The target is a bacterial class I SAM-dependent methyltransferase.

Target sequence: MTATPVPITPELHTYLLAHTSPRDEVQNWLIERTAELGGVARMQIAPEQGVLLTILARLTRAEVAVEVGTFTGYSSICIARGLAEGGRLICCDISEQWTAIAREAWSRAGVAERIDLRIAPALETLEALPAGEHIDFAFVDADKEPYWEYYSALITRLRPGGILAFDNTFRNGDVVDSRRAGAGRGGDPDPGALHVFNERLVADERVEVVMLPIADGLTVAQKR

Starting minibinder sequence: NKRIRIIKYLMKKFSSAARKHKKAIEDGAPIDDIIAYGNQAKFNAGDIVIDTKKLEKELKEAQ

This is the structural model for those sequences.
């Protein structure tokens, strides 16, 4: 018999946040600034995910980290704060509008010198990175259709023992509903691109993988 | 030209959002979904405008 996790009620989530390292003044400022964008603000990661990203960057002793999908810079602040002495974070995004906010946040947080923002299609940026196993940590939080392509470019550049983290792997539970909707009904519903990615990743022998029920799902893969 | 490749990528994202917006309207999707797709298209169009202005500036400086 396998125990199921406790449902995360709003009350339990409040308790979780109260027992997670608190946000600082810059992080609070950025949350408020991002909220001014309206509905797109939900693209920002949950605060507990941010603390985990800082911890993972520290545990990997990251001298080189990569982020695919920067948005307004909340996750990039968290990652940058976890970097090893002299470490550098390469941020990939396409948006000038959102990353203008990120640049201000990085300046306020004192991490701007550690961050190399590259505005281009993310796959182009990833494919232009030096070949060889030199990346210590990467975080992917972008459009879900290219997740396998992002993984493919990153995994060959990740050092053995390095970590990849992928956000939104539950996609509000759609991965389960999409799979169920396609099963045996005679319709033609497409499985979500994220479901396909999740299945391919767990089958990949190059990594050890866990999907964590944090926020909208966080998948952590460590290269063997 | 890197700037043109960025604009092409943004045009693809805009077209995808616009297509989803149209389909959501046609299907009678929840109003929140219709607004979300419209806003996605709006943000992509805004970035296209910014990058087009940067391309014009770069052309003028490359005399």
């Amino acid at each position: 018999m396998t125990a199921t996790p406790v449902p995360i009620t709003p009350e339990l989530h409040t308790y979780l946040l109260a027992h997670t390292s608190p946000r600082d003044e810059v992080q609070n400022w950025l949350i408020e600034r991002t909220a001014e964008l309206g509905g797109v603000a939900r693209m920002q990661i949950a605060p507990e995910q941010g603390v985990l990203l800082t911890i993972l960057a520290r545990l990997t002793r990251a001298e080189v980290a990569v982020e695919v999908g920067t948005f307004t810079g909340y996750s990039s602040i968290c990652i940058a704060r976890g970097l090893a002495e002299g470490g550098r974070l390469i941020c990939c995004d396409i948006s000038e509008q959102w990353t203008a906010i990120a640049r201000e946040a990085w300046s306020r947080a004192g991490v701007a010198e550690r961050i190399d923002l590259r505005i281009a299609p993310a796959l182009e940026t990833l494919e232009a990175l030096p070949a060889g196993e030199h990346i210590d940590f990467a975080f992917v939080d972008a459009d879900k259709e290219p997740y396998w392509e992002y993984y493919s470019a990153l995994i060959t550049r990740l050092r053995p023992g390095g970590i990849l983290a992928f956000d939104n792997t539950f996609r509000n539970g759609d991965v389960v509903d999409s799979r169920r909707a396609g099963a045996g009904r005679g319709g033609d519903p497409d499985p979500g691109a994220l479901h396909v990615f999740n299945e391919r990743l767990v089958a990949d022998e190059r990594v050890e993988v866990v999907m964590l029920p944090i926020a909208d799902g966080l998948t952590v893969a460590q290269k063997r | 030209n890197k700037r043109i490749r960025i604009i092409k990528y943004l045009m693809k994202k805009f077209s995808s959002a616009a297509r989803k917006h149209k389909k959501a309207i046609e299907d009678g999707a929840p109003i929140d979904d219709i607004i979300a797709y419209g806003n996605q298209a709006k943000f992509n169009a805004g970035d296209i405008v910014i990058d087009t202005k940067k391309l014009e500036k770069e052309l003028k400086e490359a005399q």

Every structure and binding outcome described here is computed, and none has been measured in an experiment.

## Variant 1: Y9S

Hypothetically, would Y9S make the starting design, our first reference, worse or better at binding the target? Worse, according to the prediction.

Tyr9, on the binder's first helix, rests against target Ile94 and Pro121. With serine there, the binder has no reliable modelled placement, probably because so small a side chain cannot cover that nonpolar surface. Tyr9 stays.

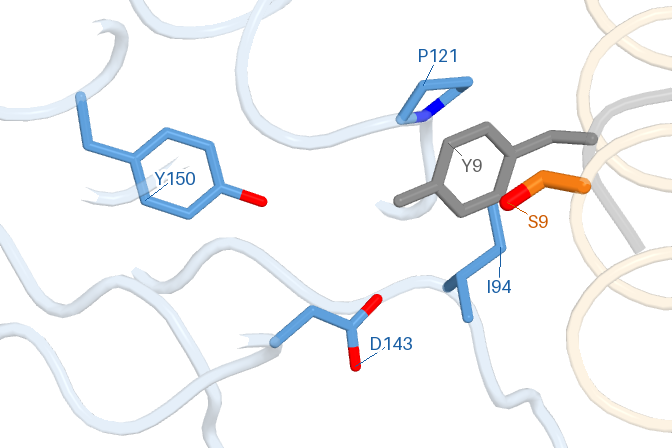
Y9S near target Ile94, Pro121, Asp143 and Tyr150, with the old side chain in gray, the new one in orange and target residues in blue. Here and below, any dashes link polar atoms that lie close in one sampled model; a bond that most other predictions lack is treated as absent in the text.

## Variant 2: S16K

Is S16K likely to improve, impair or maintain binding? It is predicted to maintain it.

Ser16, on the binder's first helix, makes no lasting contact. Lysine forms a salt bridge with target Glu145, and binder Lys13 gains contact with target Ile94. The new charge pair may only repay the cost of shedding water and restraining a flexible side chain. The substitution is not carried forward.

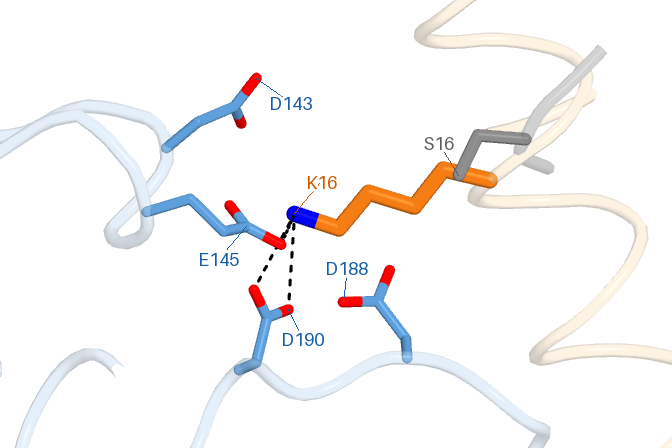
S16K with target Asp143, Glu145, Asp188 and Asp190.

## Variant 3: K2F

How does K2F compare with the reference in predicted affinity? It falls short.

Lys2, at the start of the binder's first helix, only grazes target Ile119 and Ala120. Phenylalanine might seem to suit those nonpolar neighbors, yet the modelled complex becomes uncertain. Such faint contacts do not explain the loss. The reference stands.

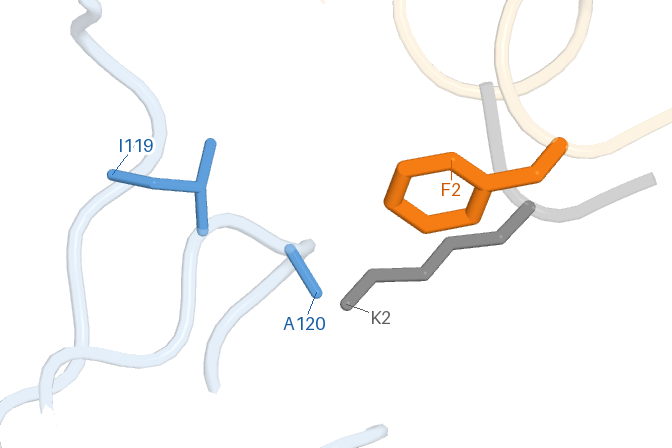
K2F beside target Ile119 and Ala120.

## Variant 4: Q40L

What is the computed binding outcome of Q40L? An improvement.

Gln40, on the binder's second helix, has no consistent partner, whereas leucine settles against target Val40 and Trp98. Covering this hydrophobic patch plausibly outweighs the accompanying loss of the salt bridge between binder Arg3 and target Glu96. The Q40L variant becomes the reference.

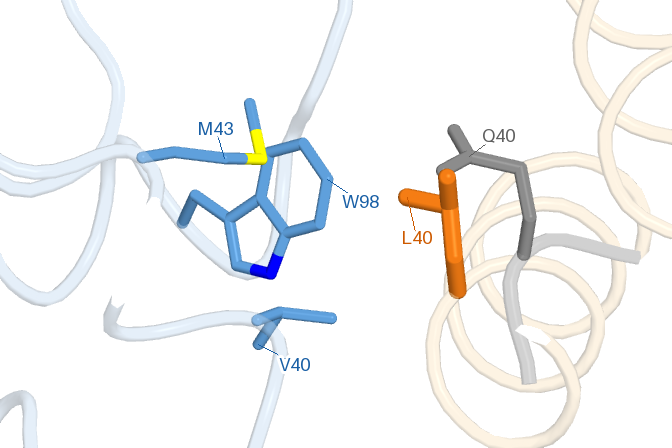
Q40L with target Val40, Met43 and Trp98.

## Variant 5: K20Q/N39S

Would K20Q/N39S be a stronger or a weaker candidate for binding? Much weaker, the prediction suggests.

Lys20, on the binder's first helix, lies near the similarly charged target Arg171. Asn39, on the second, brushes target Leu37, Gly39 and Val40. Glutamine should relieve any repulsion, but the variant cannot be placed with confidence. The contacts do not account for so large a drop, and neither substitution can be singled out. Both are dropped.

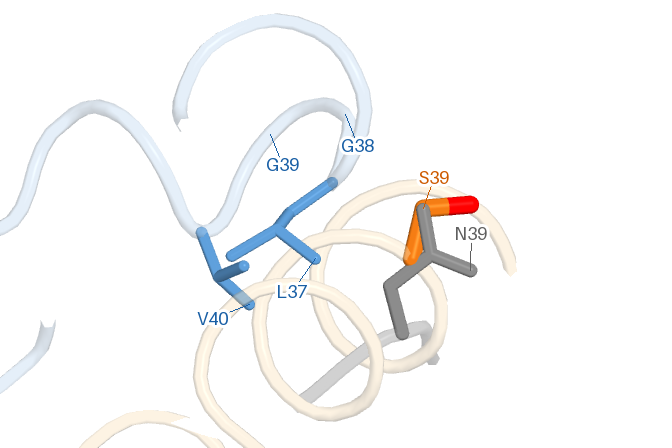
N39S near target Leu37, Gly38, Gly39 and Val40, with the variant laid onto the earlier design's pose.

## Variant 6: R5K/D47Y

In short, what effect should R5K/D47Y have? It is expected to diminish binding greatly.

Arg5, on the binder's first helix, lies against target Glu124 and forms a salt bridge with it. Asp47, on the second, fits against target Ser95 and Gln97, hydrogen bonding to both and to the backbone of Glu96 and Gln97. The variant has no dependable binding arrangement. Lysine preserves the charge, while bulky tyrosine could disrupt the hydrogen bonds, but their effects are not separated here. Neither is kept.

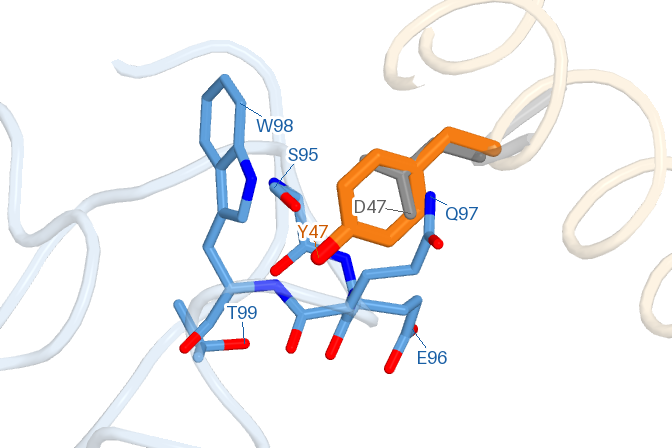
D47Y near target Ser95, Glu96, Gln97 and Trp98, with the variant laid onto the earlier design's pose.

## Variant 7: D47E

Would D47E make the binder worse or better at binding? Far worse, as modelled.

Glutamate keeps the charge of binder Asp47 and adds one methylene group, yet the binder's position becomes uncertain. The hydrogen bonds to target Ser95, Glu96 and Gln97 appear to depend on the side chain's reach, so negative charge alone is not enough. Asp47 stays.

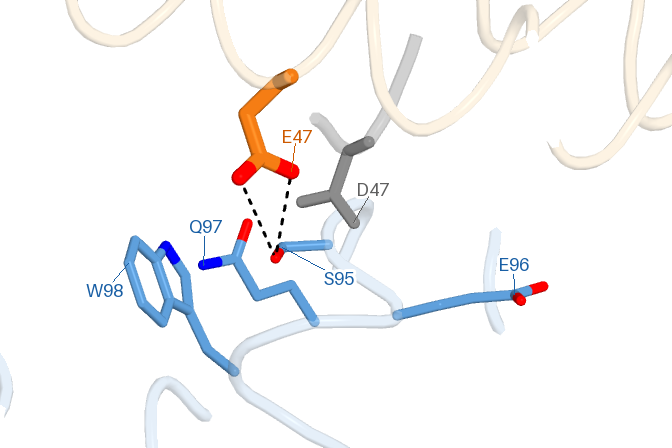
D47E with target Ser95, Glu96, Gln97 and Trp98.

## Variant 8: D47L

Would you estimate that D47L improves, impairs or maintains binding? It is predicted to impair it severely.

Leucine branches much as binder Asp47 does, but its side chain cannot accept hydrogen bonds, and no convincing complex emerges. Target Glu96 and Gln97 begin a helix, where exposed backbone NH groups generally welcome a carboxylate. Leucine would probably leave them unsatisfied. The reference is unchanged.

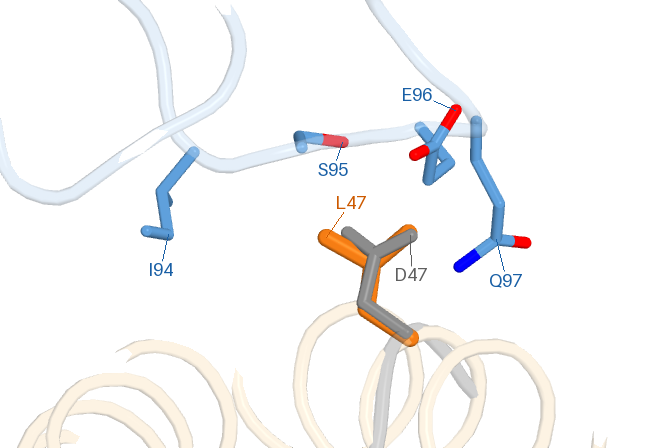
D47L near target Ile94, Ser95, Glu96 and Gln97, with the variant laid onto the earlier design's pose.

## Variant 9: K2L/L10D

Where does K2L/L10D stand against the reference in predicted affinity? Far below it.

On the binder's first helix, Lys2 skims target Ile119 and Ala120, while Leu10 presses against target Ile94. The variant finds no well-defined placement. Putting aspartate against a hydrophobic side chain is a plausible cost, but K2F has already shown that position 2 can matter, so either substitution may contribute. Neither is retained.

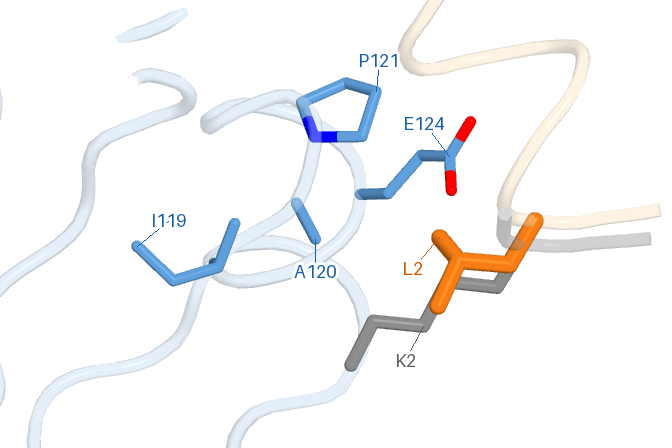
K2L with target Ile119, Ala120, Pro121 and Glu124.

## Variant 10: F43Y/D47E

What does F43Y/D47E do to computed binding? It causes a large reduction.

Phe43, on the binder's second helix, nestles among target Leu37, Val40 and Trp98 and has a backbone hydrogen bond with Gln97. Binder Asp47 bonds to the target's Ser95 to Gln97 stretch. With both replaced, the modelled arrangement is unreliable. D47E alone already causes a large drop, so this says little about tyrosine. The reference still carries only Q40L.

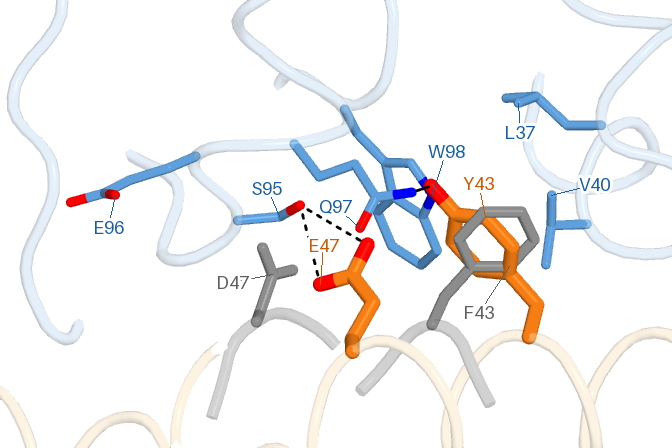
F43Y/D47E with target Leu37, Val40, Ser95, Glu96, Gln97 and Trp98.

## Variant 11: A36F

Does A36F make a stronger or a weaker candidate? A much stronger one, by prediction.

Ala36, on the binder's second helix, scarcely reaches target Val40 and Arg42. Phenylalanine lies against both and against Met43, and binder Asn39 gains a hydrogen bond to the backbone of target Gly39. The ring likely fills space that alanine leaves open, extending the hydrophobic contact made by binder Leu40 and Phe43. The reference is now A36F/Q40L.

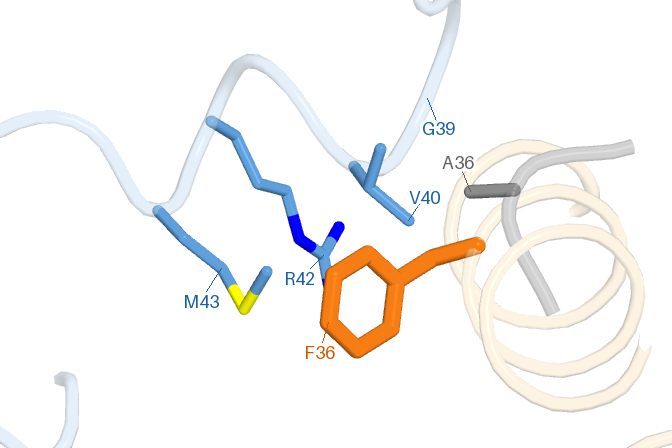
A36F with target Gly39, Val40, Arg42 and Met43.

## Variant 12: D47E

With Phe36 now in the binder, what is the expected effect of D47E? It is expected to diminish binding.

This time glutamate keeps the hydrogen bonds to target Ser95 and Gln97 and to the backbone of Glu96 and Gln97, and it adds packing against Glu96. The contacts alone do not explain the decline, though the longer side chain may fit with some strain. The loss is milder than in variant 7, perhaps because Phe36 helps hold the binder in place. Asp47 is retained.

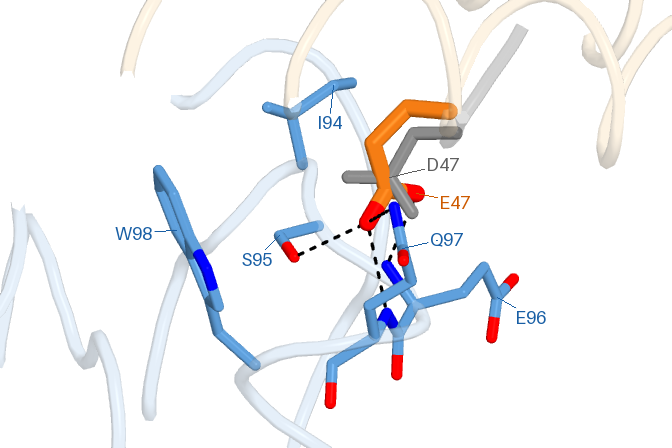
D47E with target Ile94, Ser95, Glu96, Gln97 and Trp98.

## Variant 13: K23Y/D47H

Hypothetically, would K23Y/D47H make binding worse or better? Far worse, in the prediction.

Lys23, on the binder's first helix, has no regular contact to lose, while Asp47 hydrogen bonds to target Ser95, Glu96 and Gln97. The variant's placement is doubtful. Histidine is larger and lacks the negative charge, so a poor fit would agree with the other results at position 47, although K23Y is not tested alone. The reference stands.

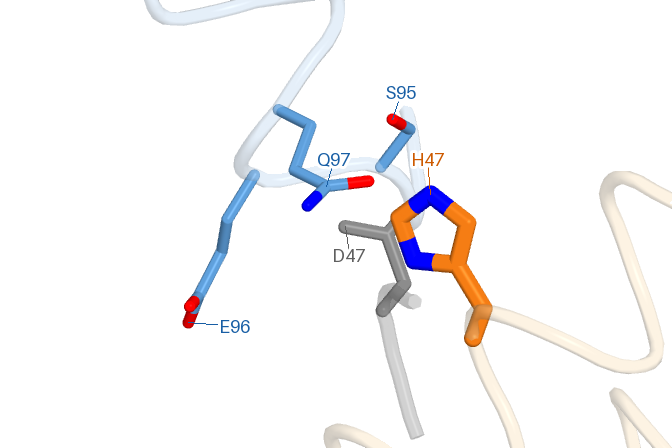
D47H beside target Ser95, Glu96 and Gln97.

## Variant 14: K20N/D47T

Should K20N/D47T improve, impair or maintain binding? It is predicted to impair it greatly.

In the current reference, binder Lys20 forms a salt bridge with target Asp188, which neutral asparagine cannot do. Threonine is polar, but its hydroxyl is unlikely to reproduce the bonds from binder Asp47 to target Ser95, Glu96 and Gln97. No trustworthy complex is modelled, and either loss could contribute. Both substitutions are dropped.

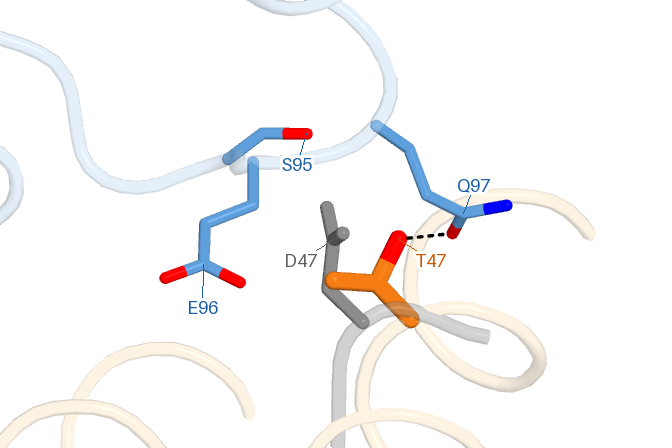
D47T beside target Ser95, Glu96 and Gln97.

## Variant 15: N39D/D51S

How does the predicted affinity of N39D/D51S compare with that of the reference? The variant outperforms it.

Both positions lie on the binder's second helix. Asp39 keeps the hydrogen bond to the backbone of target Gly39, though it loses asparagine's packing against target Val40. Binder Asp51 sits close to the similarly charged target Glu96, whereas serine is neutral and makes no lasting contact. Less repulsion, a charged hydrogen bond acceptor, or both could explain the gain. Both substitutions are kept.

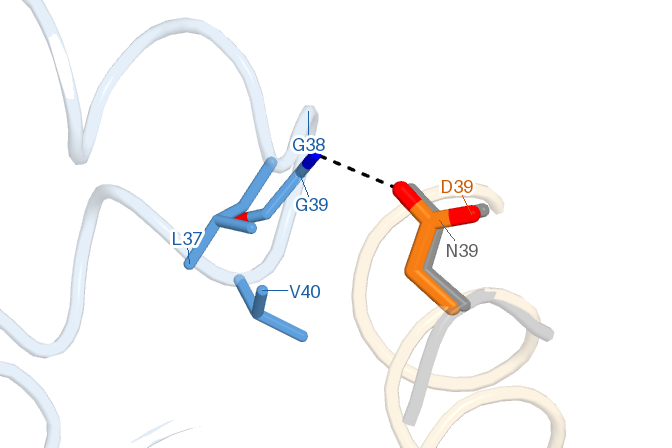
N39D with target Leu37, Gly38, Gly39 and Val40.

## The resulting design

The best design overall is A36F/N39D/Q40L/D51S. Its interface is modelled with confidence, and it is predicted to bind far better than the start.

Final sequence: NKRIRIIKYLMKKFSSAARKHKKAIEDGAPIDDIIFYGDLAKFNAGDIVISTKKLEKELKEAQ

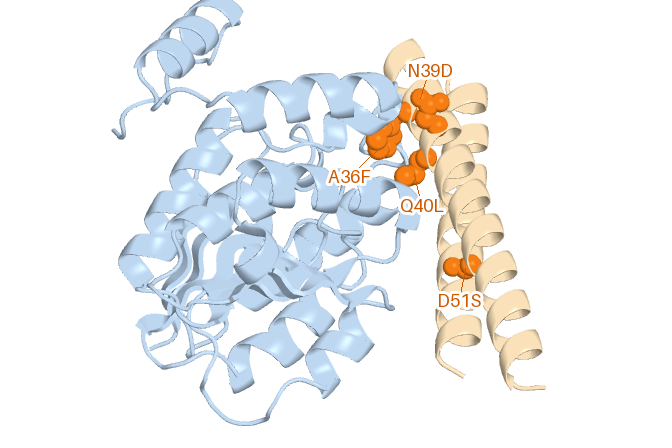
The whole final complex, with the target in pale blue, the binder in pale orange and the side chains that differ from the start as orange spheres.

On the binder's second helix, the predictions favor large hydrophobic side chains. Phe36, Leu40 and Phe43 gather around target Val40 and between them reach Leu37, Met43 and Trp98. Next to this patch, the predictions favor a short carboxylate, binder Asp47, facing target Ser95, Glu96 and Gln97. Every variant that replaces it fares worse, although only glutamate and leucine are tested alone.

On the first helix, the favored design keeps Ile6, Tyr9 and Leu10 against the nonpolar surface around target Ile94. Complementary charges surround these contacts: binder Arg3 and Lys54 pair with target Glu96, and binder Arg5, Lys13, Lys20 and Asp33 pair with target Glu124, Asp143, Asp188 and Arg42, respectively. Their individual worth is untested, and S16K shows that an extra salt bridge need not help. Aspartate at binder position 39 and neutral serine at 51 are favored as a pair.

The predictions argue against shrinking binder Tyr9 to serine, putting phenylalanine at position 2, and lengthening Asp47 or removing its carboxylate. More tentatively, they also disfavor acidic side chains facing target Ile94 or lying near the side chain of target Glu96.